Mutating a minibinder against RuvC

The target was the crossover junction endodeoxyribonuclease RuvC.

Target sequence: MIVLGVDPGSLATGYGVVSTGPVVRMLAGGVIRTRSQAPLAERLLTIYTSLTEVIAANDPDVMAVEALFNARNPRSSLILGHARGAILLAGAQAGLAVSEYAPREVKQAVTGNGAAAKEQVRFMVMRLLRLQQEPPLDQSDALAVALAHSGRAGRAYA

Starting binder: DYFAGMTPKEQKKEQFRIDLRNLVITFADRQEWYIREIMKTAAGVISGELPFDRKTRRKLIRLIRNLPHDRRMFFKKLAELIAAQ

Structure prediction before any mutation:
Amino acid sequence: MIVLGVDPGSLATGYGVVSTGPVVRMLAGGVIRTRSQAPLAERLLTIYTSLTEVIAANDPDVMAVEALFNARNPRSSLILGHARGAILLAGAQAGLAVSEYAPREVKQAVTGNGAAAKEQVRFMVMRLLRLQQEPPLDQSDALAVALAHSGRAGRAYA
Amino acid sequence: DYFAGMTPKEQKKEQFRIDLRNLVITFADRQEWYIREIMKTAAGVISGELPFDRKTRRKLIRLIRNLPHDRRMFFKKLAELIAAQ
């Protein structure tokens, strides 16, 4: 099974593609960046088109998305909601089932600690996927969502 | 399909080995994280790069408490996995 994990962000949206099985592996990953001064529609188009390209290149079976939680202010919450809409649209356009995960749920699955720091999540993601280079935090968060979806945190070590 | 060509009994045995390996390895990785963070924080205080204030004390106490808690949960899960066989 191939899982596309997505961590929505207004300026930086993380994505990670993992294959599941006895040995989990990262197939692809990165960060989709947009400029804060760009018009909203242009930023959403960038997110949508980038994810559409990732889906086409990797042919995932499912999309796993981190659920939005408390933004610092109403404007940030609204922009983040728009980014999430573009992400869900890309998945739906490709015919993918979409599952959502709360941040605490993802942290619990990957680290055993629902209150884990992002750096601890990244450390565990690197170990589970055998990554040689430290990914950006947004990418590691997206990879963690994909791992949480698989129920595979700590599974499939070779 | 990793399990292709296995009987249900063989799949159950292999699934147990996978679950046991994952349980042990992830425990080792989590313990390593907590120990590294404690040592790094202590080194920062010793060097003077990190003040020993309320925030740092709280972080260090939380890390120190996480080690034995995680170990207790690991042994609980290990016993449950073995007993289910």

All structures and outcomes here are model predictions that have not been checked by experiment.

Round 1 tried T26→W and Y34→Q, and predicted affinity fell sharply. Binder T26 had rested against target G154, while Y34 lay against target Q120 and hydrogen-bonded to it. The variant could not be placed reliably. Tryptophan may have been too bulky, or glutamine a poor substitute for the ring.

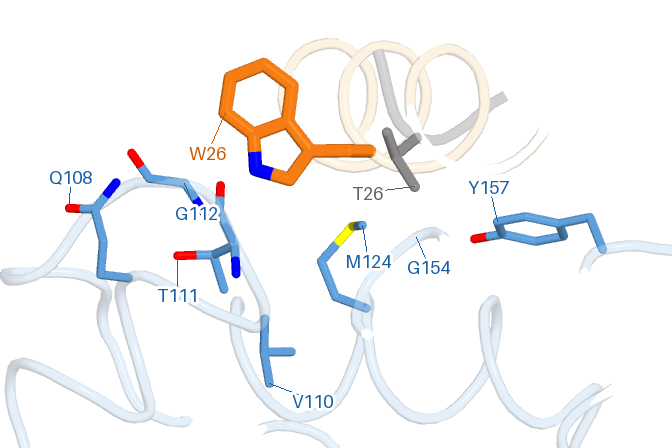
T26→W overlaid on the earlier pose, with the old side chain gray, the new one orange, and target residues including T111, M124 and G154 blue. Here and below, any dashes link polar atoms that lie close in one sampled model; the description keeps to bonds found in a majority of the models.

Round 2, N22→Q with D29→A, scored below the start. Binder N22 had hydrogen-bonded to the backbone of target A156 and Y157, and D29 had formed a salt bridge with target R127. Alanine cannot make that bridge, but the new binding geometry was too uncertain to blame either mutation.

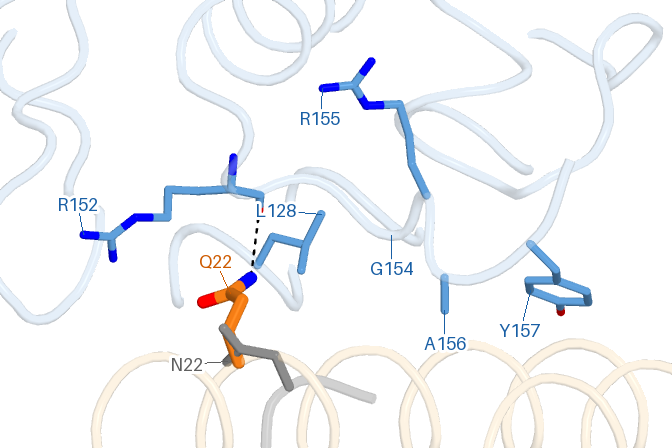
N22→Q near target R155, A156 and Y157.

In round 3, E32→W and W33→Y brought a large predicted loss. Binder E32 had touched target F123 and paired with R127, while W33 covered target E119, Q120 and F123. No dependable arrangement emerged, perhaps because the charge pair disappeared or the smaller ring covered less surface.

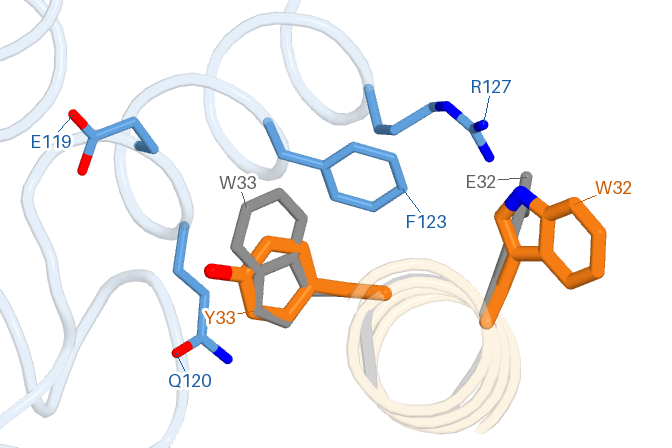
E32→W and W33→Y on the earlier pose, beside target E119, Q120, F123 and R127.

Round 4 combined I18→D and T26→H, and the modelled interaction got much weaker. Binder I18 had no consistent partner, and T26 had met target G154. The variant's position was unresolved, though alongside round 1 this hinted that rings fitted poorly at position 26.

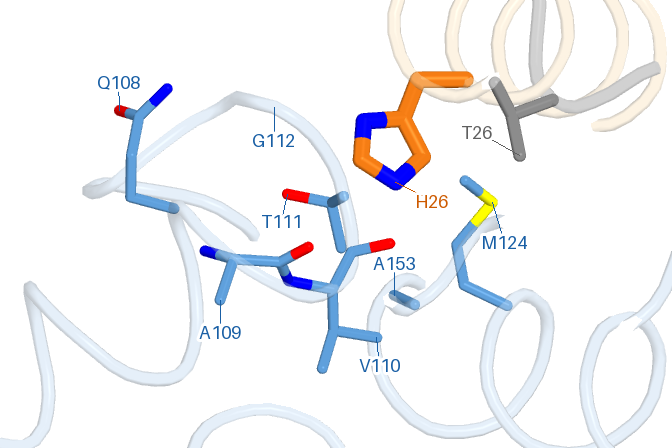
T26→H near target T111, M124 and A153.

With R21→F and R36→Y, round 5 scored far below the start. Binder R21 had leaned against target Y157, and R36 sat near the similarly positive target R127. Any relief from that repulsion was apparently insufficient, and the model found no convincing fit.

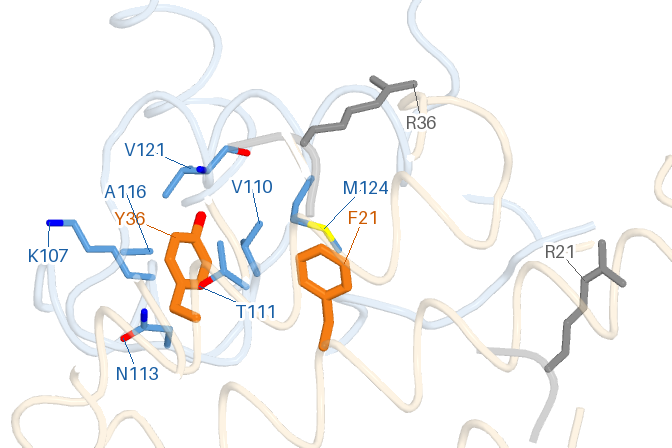
R21→F and R36→Y on the earlier pose, with target K107, T111 and M124.

Round 6 tried F27→Y and R36→K, and predicted affinity rose, making this the running best. The binder shifted, with K36 grazing target F123 where arginine had been close to target R127. Position 27 had no regular contact before or after. Lysine is still positive but may have placed its charge better; its effect could not be separated from the tyrosine's.

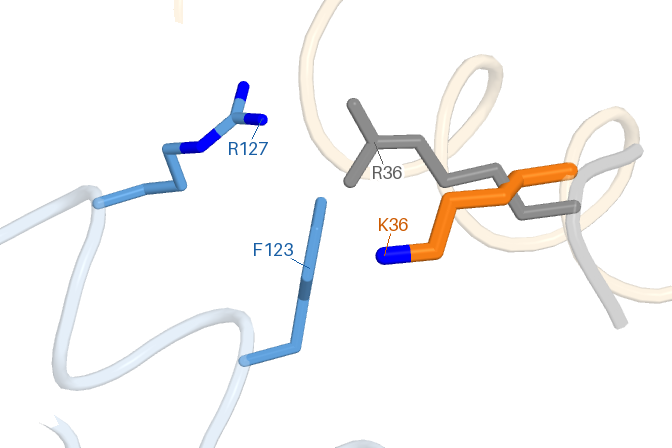
R36→K beside target F123 and R127.

Round 7 added K13→Q and N22→Q, for a large predicted loss. Binder K13 had no stable contact, and since the shift N22 had only brushed target P22. The variant lacked a clear placement, and such sparse contacts did not explain the drop.

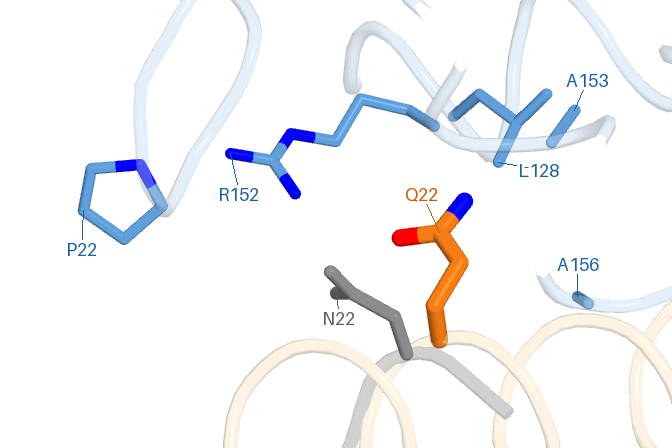
N22→Q near target P22, L128 and R152.

In round 8, N22→V and D29→Y made the modelled interaction far weaker. Binder N22 had been marginal, but D29 had nestled against target M124 and R127, forming a salt bridge with the latter. Tyrosine may have crowded that spot, although there was no trustworthy complex to confirm it.

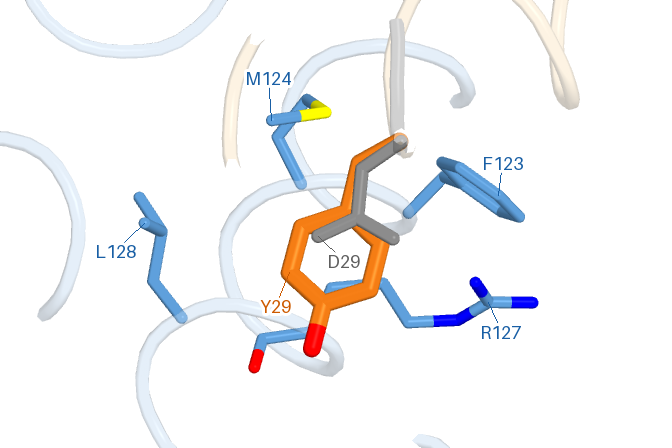
D29→Y on the earlier pose, among target F123, M124, R127 and L128.

Round 9 combined N22→Q, A42→L and K77→E and scored far below the running best. Of these binder residues, only N22 had reached the target consistently, lightly at P22. With the new orientation uncertain, the contacts offered no explanation.

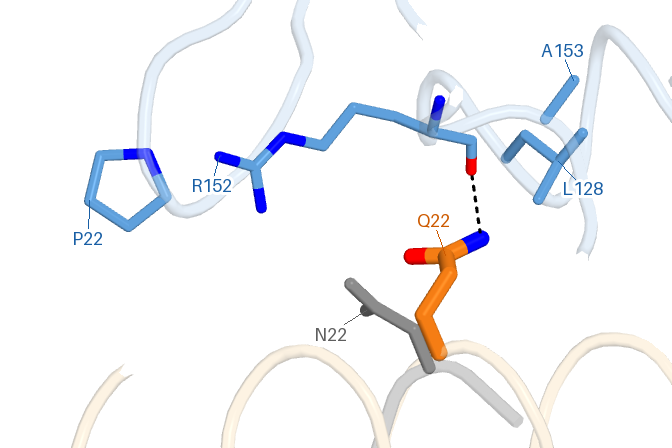
N22→Q with target P22, L128, R152 and A153.

Round 10 brought D29→A, D70→S and K77→E, and a predicted gain carried all three forward. Binder A29 gave up the salt bridge but stayed against target M124 and R127, while E32 still paired with R127. Position 70 remained without a steady partner, and E77 now skimmed target R155 and Y157.

Elsewhere, binder R30 gained hydrogen bonds to the backbone of target A109, V110 and T111, while Y34 stopped packing against target Q120 but kept its hydrogen bond. A smaller residue 29 may have let the helix settle, and an acid could suit target R155. However, D29→A and K77→E had each appeared in a predicted loss, so neither earned sole credit.

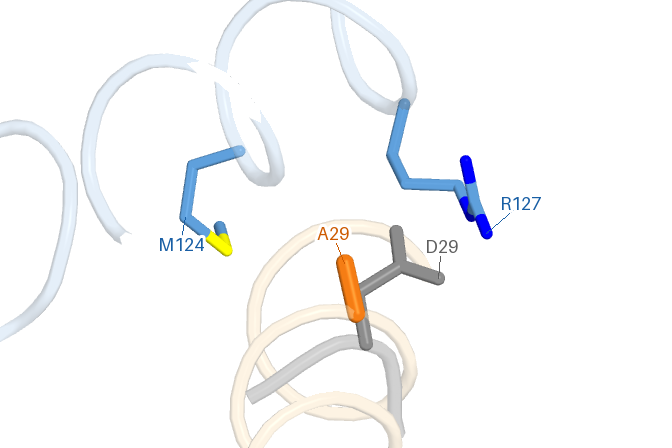
D29→A beside target M124 and R127.

Round 11 tried Y2→F, T26→V and W33→N, and predicted affinity fell steeply. Binder Y2 had contacted target P22, and T26 had lightly met target M124 and L128. The model could not settle on a position. Losing the broad W33 ring from target E119, Q120 and F123 was a plausible cause.

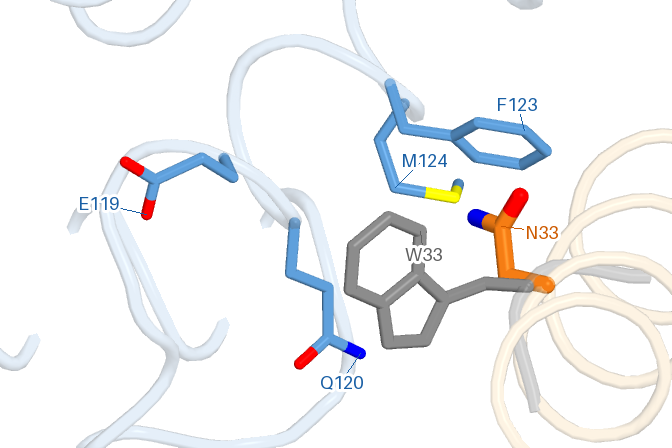
W33→N on the earlier pose, facing target E119, Q120 and F123.

R30→E, E32→R and E77→Q gave a large predicted loss in round 12. Glutamate cannot donate the hydrogen bonds that binder R30 had made to the target backbone, and arginine at 32 would oppose target R127 instead of pairing with it. Binder E77 had been peripheral. Either charge reversal could explain why no reliable complex emerged.

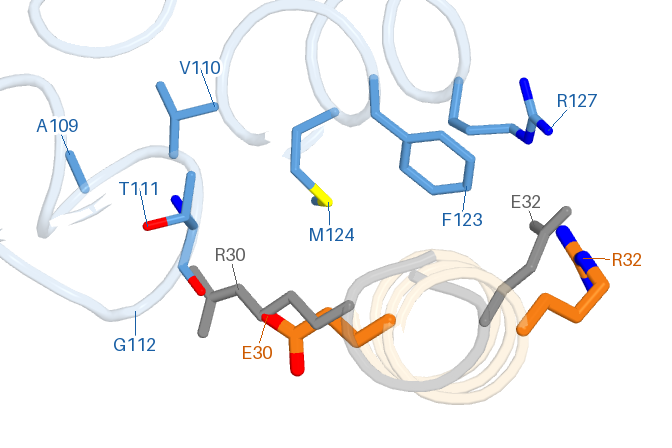
R30→E and E32→R on the earlier pose, with target T111, F123 and R127.

Round 13, with Y2→K, K9→E and F52→Y, scored below the running best. Binder K2 still lay against target P22, and positions 9 and 52 had no lasting contacts either way. Aromatic rings stack well on proline, so lysine may have been a poorer partner, though the contacts did not settle this.

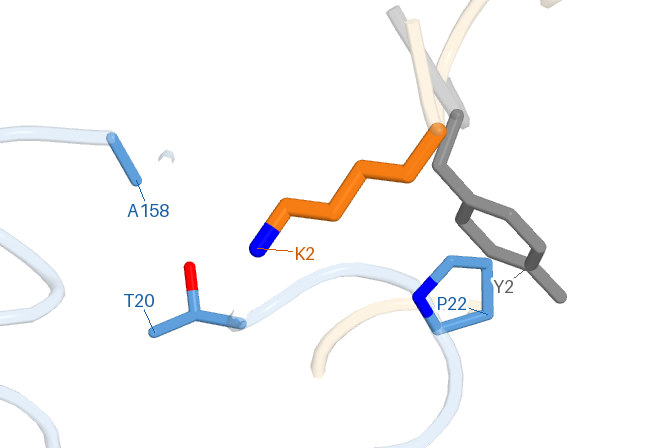
Y2→K near target T20, P22 and A158.

In round 14, N22→H, I25→Y and R30→H left the modelled interaction much weaker. Binder position 22 lost its faint contacts, and position 25 traded a glancing touch on target L128 for packing against target R130. Binder H30 stayed against target T111 and M124 but lost the backbone hydrogen bonds, suggesting that arginine offered more than bulk.

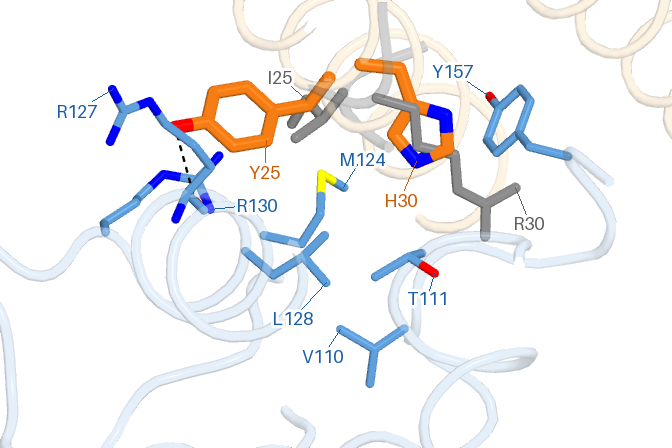
R30→H and I25→Y with target T111, M124, L128 and R130.

Round 15 paired T26→V with Y34→S, and predicted affinity dropped heavily. Valine removed a hydroxyl near target M124 and L128, and serine was probably too short to keep tyrosine's hydrogen bond to target Q120. The variant's own contacts could not be established.

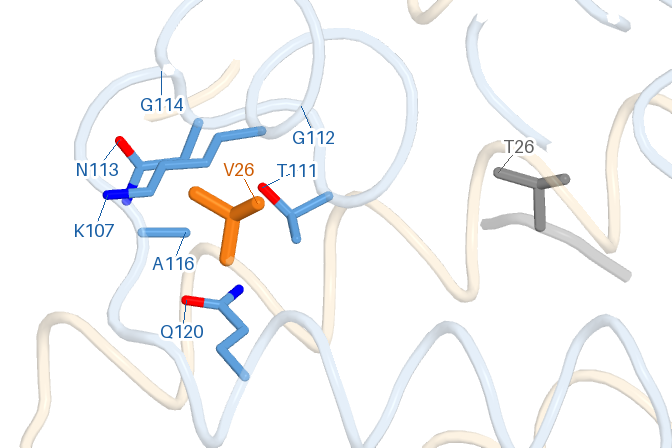
T26→V on the earlier pose, with target T111, G112 and Q120.

Round 16 tried R21→N, R30→E and E32→P, scoring far below the running best. Binder R21 had only grazed target P22 and V23, but R30 had bonded to the target backbone and E32 to target R127. Proline could also have disrupted the binder's first helix. No credible placement was found.

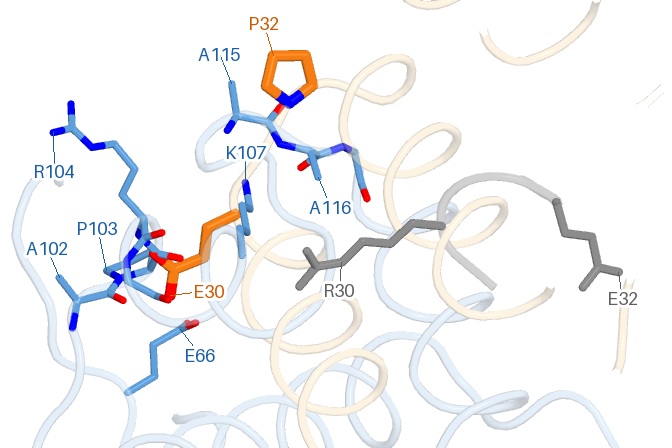
R30→E and E32→P on the earlier pose, with target R104, E105 and K107.

With N22→Q and R71→I in round 17, the modelled interaction got stronger, and both were kept. Binder position 22 exchanged light contacts with target P22 and R155 for equally light ones with V24 and L128. Position 71 had no steady partner in either form. These contacts did not explain the gain, and since N22→Q had featured in earlier losses, I71 or the changed background may have mattered.

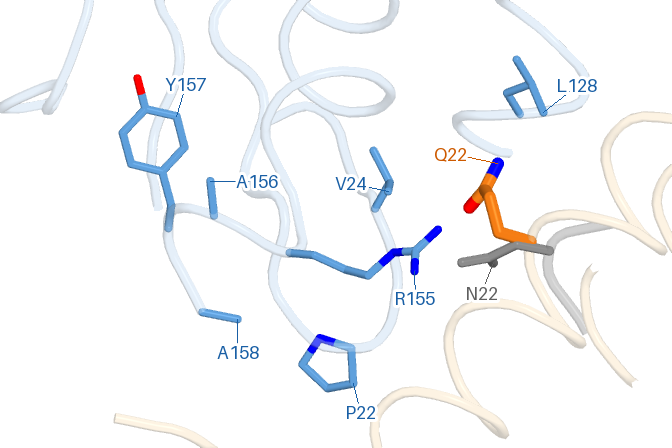
N22→Q among target P22, V24, L128 and R155.

Round 18 combined F3→L, R30→T and W33→L, for a large predicted loss. Binder F3 had no regular contact, whereas R30 had reached the target backbone around T111 and W33 had spanned target E119, Q120 and F123. The shorter replacements probably could not do the same, and the binding geometry was left undetermined.

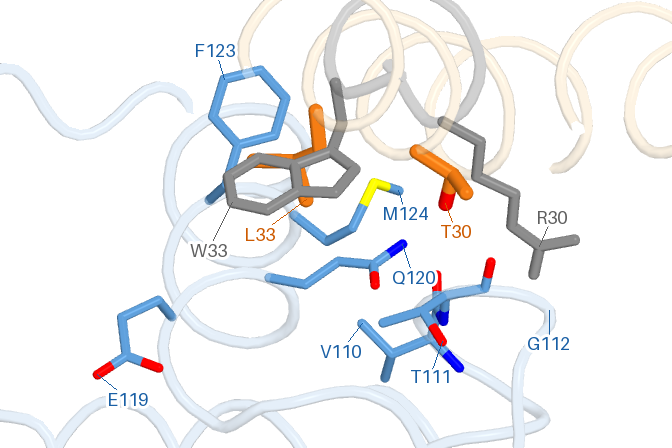
R30→T and W33→L on the earlier pose, near target T111, Q120 and F123.

The best design came from round 17 and scored far above the start, carrying N22→Q, F27→Y, D29→A, R36→K, D70→S, R71→I and K77→E.

Final binder: DYFAGMTPKEQKKEQFRIDLRQLVITYAARQEWYIKEIMKTAAGVISGELPFDRKTRRKLIRLIRNLPHSIRMFFKELAELIAAQ

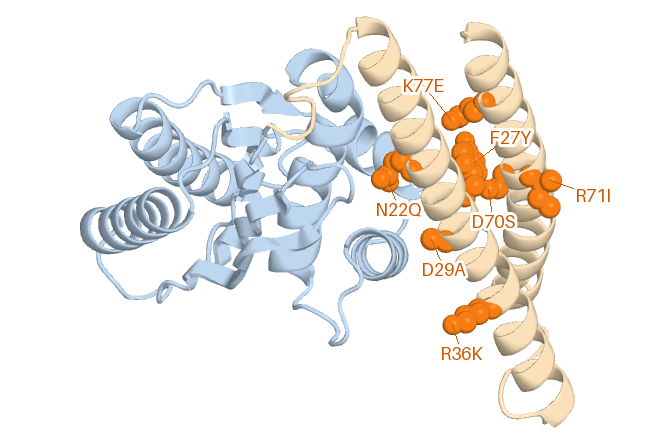
The final complex, with the target pale blue, the binder pale orange and the mutated side chains as orange spheres.

For this target, the predictions favored an interface carried by the binder's first helix: arginine at 30 bonding to the backbone of target A109 through T111, glutamate at 32 pairing with target R127, tryptophan at 33 covering target E119, Q120 and F123, and tyrosine at 34 bonding to target Q120. A small alanine at 29 fitted against target M124 and R127, while binder Y2 and I18 met target P22. Binder K36 ended up near target R127, so that possible repulsion remained.

The predictions disfavored variants with rings at 26 or 29, reversed charges at 30 or 32, or smaller side chains at 30, 33 or 34. Even valine at 26 appeared only in losses. Every round changed several residues, so these preferences are inferences from combinations.